# Mutating a minibinder against a Virgisporangium response regulator domain

The target is a response regulatory domain-containing protein from Virgisporangium, or possibly one domain of it: MTHPSILVVDDEPDLRTLMDRILKRRGYDVRTAAGVEEARAALDAYAEPPDLVITDISMPDGRGLDLAEEVHKRYAGEVDVIFVSGYNRDRAVAEGLIHADSNLLEKPFNPSQLAETVEAALRVH

The starting design is a 66-residue minibinder: PSSEASEDARGLAKLLLKHARREFAKKLEEAGDDPEKVAKVLEDFREHLMQILEFVKEELEEERNQ

The predicted pose of the binder on its target:
Amino acid sequence: MTHPSILVVDDEPDLRTLMDRILKRRGYDVRTAAGVEEARAALDAYAEPPDLVITDISMPDGRGLDLAEEVHKRYAGEVDVIFVSGYNRDRAVAEGLIHADSNLLEKPFNPSQLAETVEAALRVH
Amino acid sequence: PSSEASEDARGLAKLLLKHARREFAKKLEEAGDDPEKVAKVLEDFREHLMQILEFVKEELEEERNQ
């Protein structure tokens, strides 16, 4: 039996560490990346696709939406993406940072909100 | 960057508080001088802090059982 694997992508170090700690305590296999380039390197290192990618909507070296498109292409749409945003859904959509039906976790979040969002995403698959 | 945090409940609490402080400071700035928006931000912050408290209490209980 394997634990679900999650890649967490966020350029803010403390938030990246926070998500890593919350999800590892829930039994997930977690890797982290500080931006788009590190995320690409991490994706290259997976022997099997991650079950889930969590990405900030905007990072200095790229957008979460563009990373999500790359994940979709790599894995034929079989890997879900959760976006993390300081914007609410309406604003994030209006800014072109997510699609209207994107899976969005608004900042700030507490541990149960993160865990529930992840569990819901993984349950659909 | 040197953002390491303890894996114990104390370290998680520090990270959670830092995350909340950063985000609520932004929301408060965005509210400007609108008293209804300011009140909403502060109430949301209070609610968020209570949720952090509950999480930390649960984590301290788990550490005692190890």

The target site has a helical stretch, where Leu15, Leu18 and Ile22 lie among the charged Asp14, Arg21 and Arg25, and a loop running from Lys107 to Asn110, followed by Pro111. The binder's first helix spans both parts, with its His19 hydrogen bonding to the backbone of target Phe109. Its second helix meets the target's loop, Pro111 and Arg25.

All structures and outcomes here come from computation, not from experiment. Each trial mutates the working design, the best so far, which at first is the starting design.

## Trial 1: S3E/D8E

S3E/D8E leaves predicted binding about the same. Neither first-helix position starts with a steady target contact. Binder Glu8 gains a salt bridge to target Arg25, while Glu3 finds no partner. An exposed ion pair may add little because water already solvates both charges well. Neither mutation is kept.

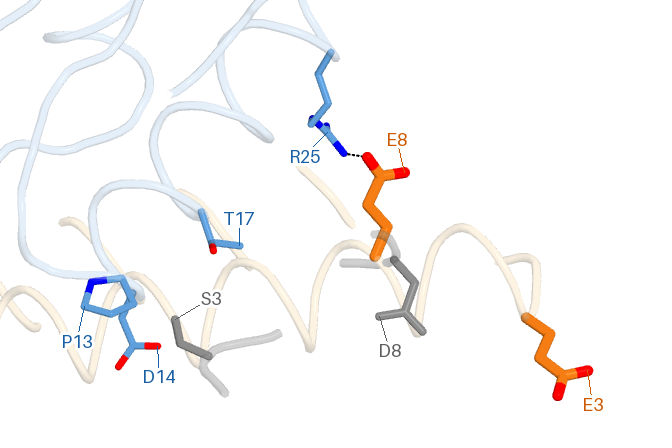
D8E and S3E with target Pro13, Asp14, Thr17 and Arg25; in close-ups, old side chains are gray, new ones orange and target residues blue. Only one of the repeated predictions is pictured each time, with dashes for its possible hydrogen bonds; a bond that most other predictions lack is treated as absent in the text.

## Trial 2: E23L/K27A

E23L/K27A underperforms badly in silico and is dropped. In the first helix, Glu23 rests against target Lys107 and Pro108, while Lys27 only grazes those residues and Gly86. The variant cannot be placed reliably, so its contacts are unknown, and neither mutation can be singled out.

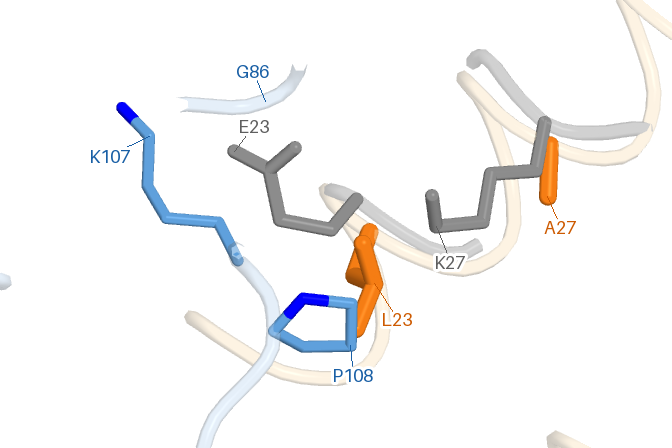
E23L and K27A, laid onto the working design's pose, with target Gly86, Lys107 and Pro108.

## Trial 3: Q51L/E59A

The predicted effect of Q51L/E59A is strongly negative, so the working design stands. On the second helix, Gln51 hydrogen bonds to target Asn110 and Glu59 pairs with target Arg25. Neither leucine nor alanine can make such side-chain bonds, which may be why no dependable binding position emerges.

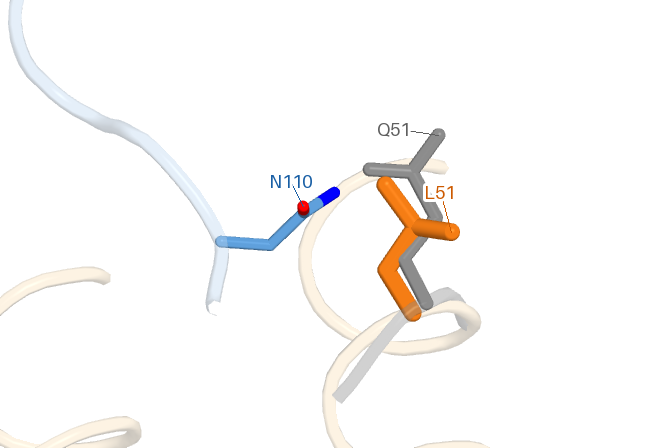
Q51L, superimposed on the working design's pose, with target Asn110.

## Trial 4: L15V/E30Q

L15V/E30Q is predicted to weaken binding greatly and is discarded. Binder Leu15 lies across target Asp14, Thr17 and Leu18, whereas Glu30 hardly reaches target Arg91. The variant's placement is uncertain. Valine is shorter than leucine and less suited to a helix, making it the likelier cause, though it is not tested alone.

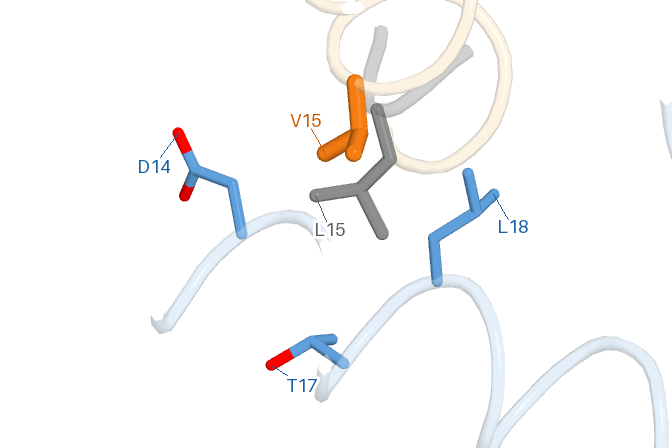
L15V with target Asp14, Thr17 and Leu18.

## Trial 5: L16F/Q51Y

With L16F/Q51Y, the design underperforms by a wide margin in silico. Binder Phe16 keeps target Leu18 and Pro111 and adds Ile22, while Tyr51 touches target Asn110 without the former hydrogen bond. Elsewhere, binder Phe55 gains target Ile22 and Arg25, but Leu12 loses Arg25 and His19 loses target Lys107 and Pro108. The added bulk may shift how the binder sits. The pair is dropped.

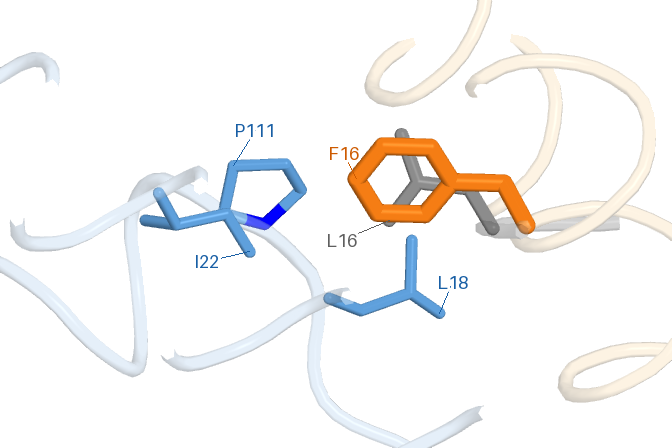
L16F with target Leu18, Ile22 and Pro111.

## Trial 6: L12F/K27P

L12F/K27P has a large negative predicted effect and is not kept. Binder Leu12 normally lies against target Arg21 and Arg25, with Lys27 at the edge of the interface. The variant yields no trustworthy pose. Proline lacks a backbone NH and could disrupt the first helix, but the bulkier Phe12 may also contribute.

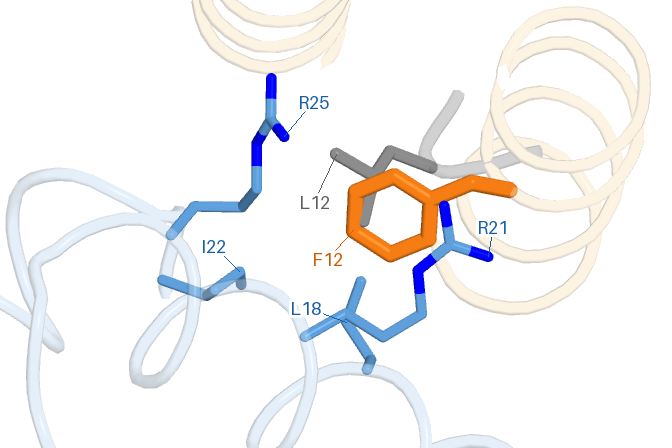
L12F with target Leu18, Arg21, Ile22 and Arg25.

## Trial 7: K18Y/A20V

Predicted binding is much weaker with K18Y/A20V, which is set aside. Binder Tyr18 still touches target Asp14 but cannot replace lysine's salt bridge. Val20, like the alanine before it, only brushes target Pro108, and binder Leu12 loses target Arg21. The missing charge pair plausibly accounts for part of the loss.

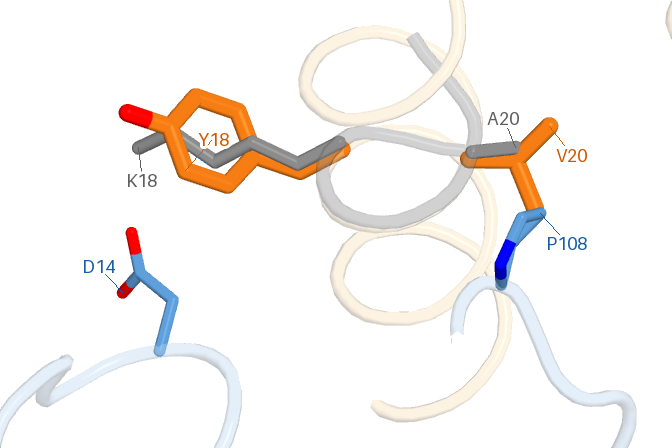
K18Y and A20V with target Asp14 and Pro108.

## Trial 8: L12F/F55Y

L12F/F55Y falls far short of the working design in silico and is discarded. Binder Phe12 contacts target Leu18 and Arg21, where leucine met Arg21 and Arg25. On the second helix, Tyr55 stays on target Pro111. These contacts do not explain so large a drop, although a second poor result with Phe12 suggests that its ring fits badly.

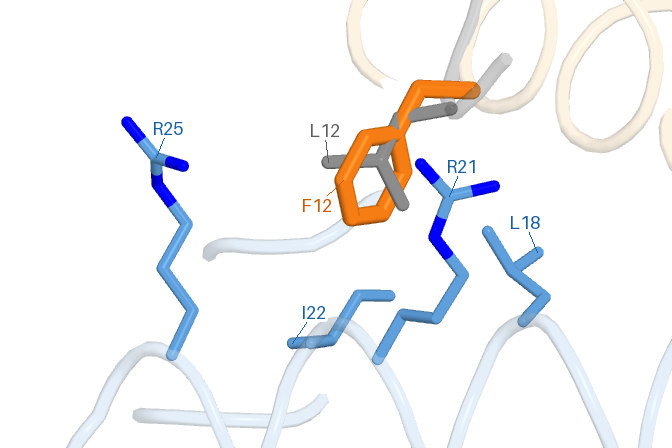
L12F with target Leu18, Arg21, Ile22 and Arg25.

## Trial 9: A20W/F55E

A20W/F55E is predicted to weaken binding and is left behind. Binder Trp20 now presses on target Pro108 and Phe109, hydrogen bonding to the latter's backbone. Glu55 keeps target Pro111, adds Asn110 and hydrogen bonds to Ser112. Binder Glu59 and Glu63 gain salt bridges to target Arg26 and Arg25, respectively.

However, binder Leu12 loses target Arg21 and Arg25, and Phe24 loses target Pro108. The new interactions may not repay this lost packing and the missing ring at position 55.

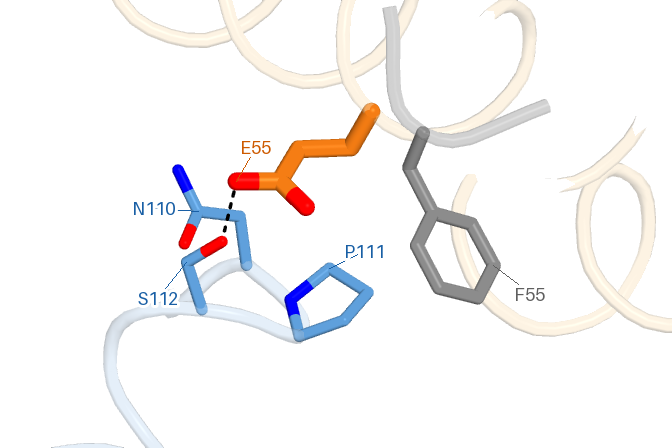
F55E with target Asn110, Pro111 and Ser112.

## Trial 10: S3A/L16A

For S3A/L16A the predicted effect is negative, and the working design stays. Binder position 3 still has no steady contact. Ala16 keeps target Leu18 but no longer reaches Pro111, while binder Asp8 gains a salt bridge to target Arg21. Leucine's span between the two parts of the site probably matters more than that peripheral pair.

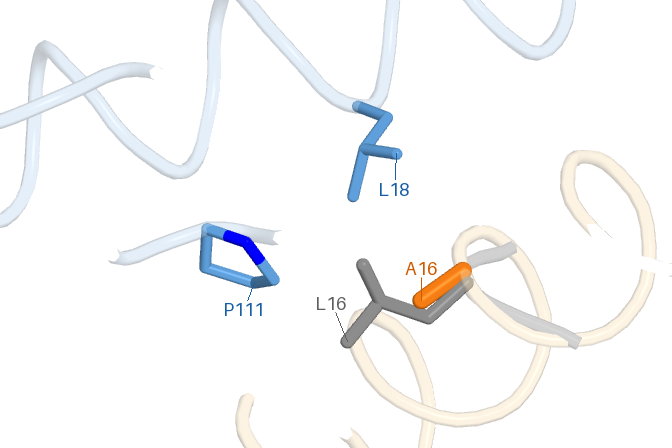
L16A with target Leu18 and Pro111.

## Trial 11: L12I/F55W

L12I/F55W outperforms the working design in silico, and both mutations are carried forward. Binder Ile12 keeps target Arg21 and trades Arg25 for Ile22, a nonpolar partner suited to its branched side chain. Trp55 stays on target Pro111 and offers the proline ring a broader aromatic face. Either change, or both, could supply the gain.

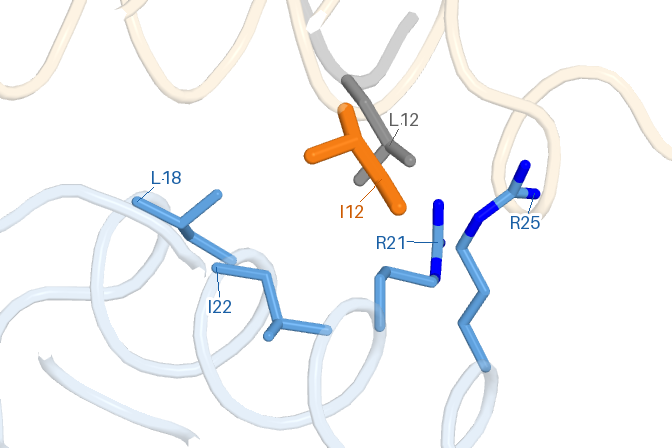
L12I with target Leu18, Arg21, Ile22 and Arg25.

## Trial 12: A9I/H48Y

A9I/H48Y is predicted to strengthen binding, and both mutations join the working design. Binder Ile9 leans on target Arg25, which alanine scarcely reached. On the second helix, Tyr48 keeps histidine's contacts with target Pro108, Phe109 and Asn110 and adds a hydrogen bond to the Phe109 backbone. Each could help. The gain comes even though binder Glu23 now lies near the like charge of target Glu12.

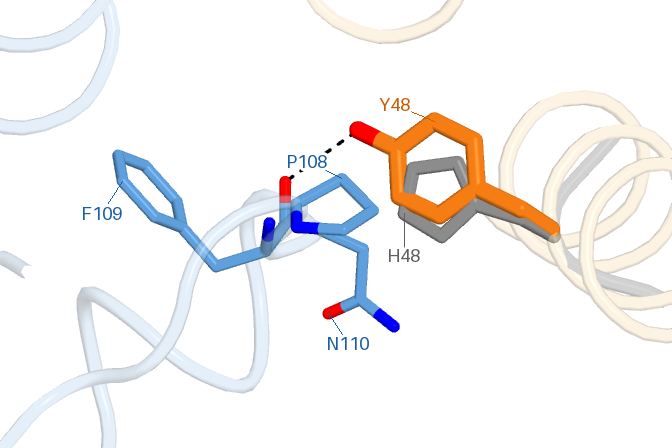
H48Y with target Pro108, Phe109 and Asn110.

## Trial 13: K26E/E59R

K26E/E59R underperforms in silico and is dropped. Binder position 26 has no steady target contact before or after. At position 59, arginine replaces a salt bridge to target Arg25 with a nearby positive charge, and binder Ile9 loses Arg25 too. Repulsion is the likely cost, even though binder Glu23 no longer sits close to target Glu12.

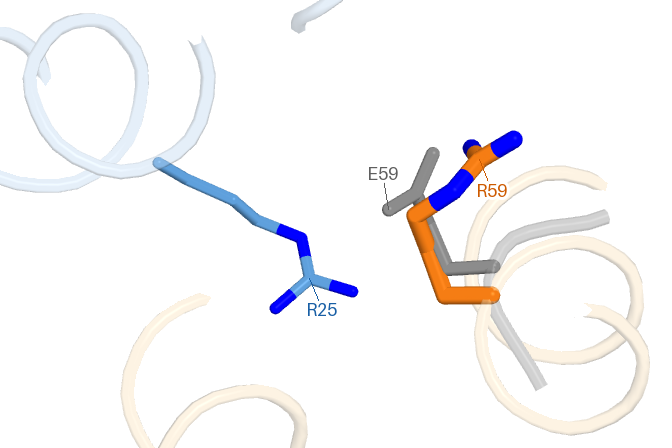
E59R with target Arg25.

## Trial 14: D8I/E23V

The predicted effect of D8I/E23V is roughly neutral, so neither mutation is adopted. In the working design, binder Asp8 forms a salt bridge with target Arg25, which Ile8 only skims. Val23 keeps target Lys107 and Pro108 while removing the like charge near target Glu12. The two effects may cancel, or both may be small.

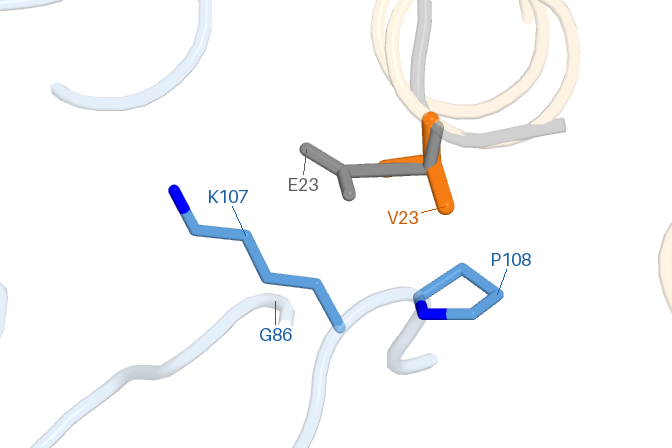
E23V with target Gly86, Lys107 and Pro108.

## Trial 15: E23F/F24L

E23F/F24L is predicted to weaken binding and is not retained. Binder Phe23, like valine, keeps target Lys107 and Pro108 without the unfavorable charge. Leu24, however, loses phenylalanine's contact with target Pro108. That loss is the simplest explanation, though a ring at position 23 could carry its own cost.

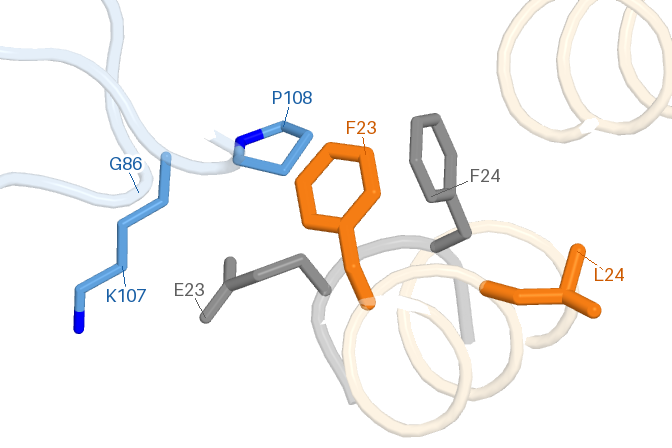
E23F and F24L with target Gly86, Lys107 and Pro108.

## Trial 16: L15F/K18P

L15F/K18P underperforms severely in silico and is discarded. Binder Phe15 keeps target Asp14, Thr17 and Leu18 and adds Arg21, while Ile12 gains target Arg25. Pro18 touches target Asp14 but forfeits the salt bridge and may distort the first helix, probably outweighing any added packing.

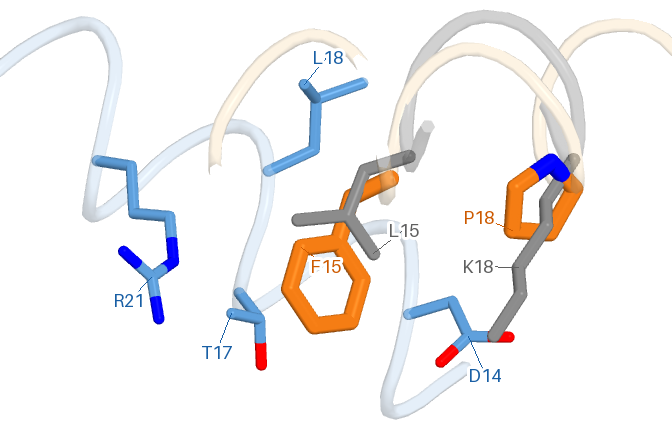
L15F and K18P with target Asp14, Thr17, Leu18 and Arg21.

## The final design: A9I/L12I/H48Y/F55W

The best design combines the mutations of trials 11 and 12. It far outperforms the start in silico, and its interface is predicted with confidence.

Its sequence is: PSSEASEDIRGIAKLLLKHARREFAKKLEEAGDDPEKVAKVLEDFREYLMQILEWVKEELEEERNQ

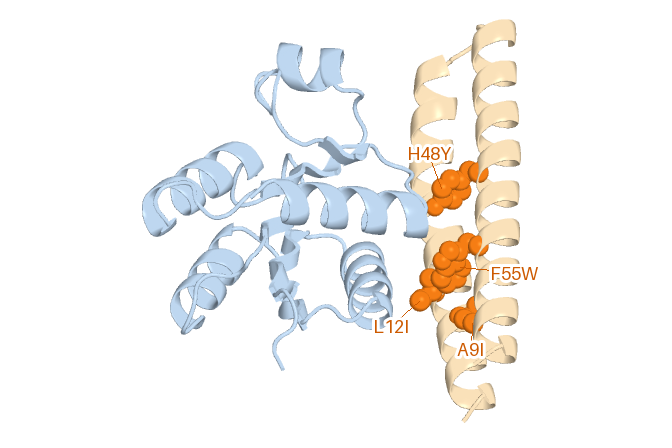
The final complex, with the target pale blue, the binder pale orange and side chains that differ from the start as orange spheres.

## What this target wants from a binder

Against the target's helical stretch, the predictions favor medium-sized aliphatic side chains: binder Ile9 on target Arg25, Ile12 on Arg21 and Ile22, Leu15 on Thr17 and Leu18, and Leu16 bridging Leu18 and Pro111. Around the loop they favor rings, with binder Phe24 on target Pro108, Trp55 on Pro111, and His19 and Tyr48 bonding to the Phe109 backbone.

They also favor matched polar partners: binder Lys18 for target Asp14, Gln51 for Asn110, and Glu59 for Arg25. Binder Arg22 pairs with target Glu12 but, like His19, is never varied.

The predictions argue against proline in the binder's first helix, phenylalanine at 12, a much larger or smaller residue at 16, and a positive charge at 59. Both variants that replace binder Lys27 also fare badly, despite its slight contact. Because every mutation comes paired with another, these preferences for individual positions remain inferences.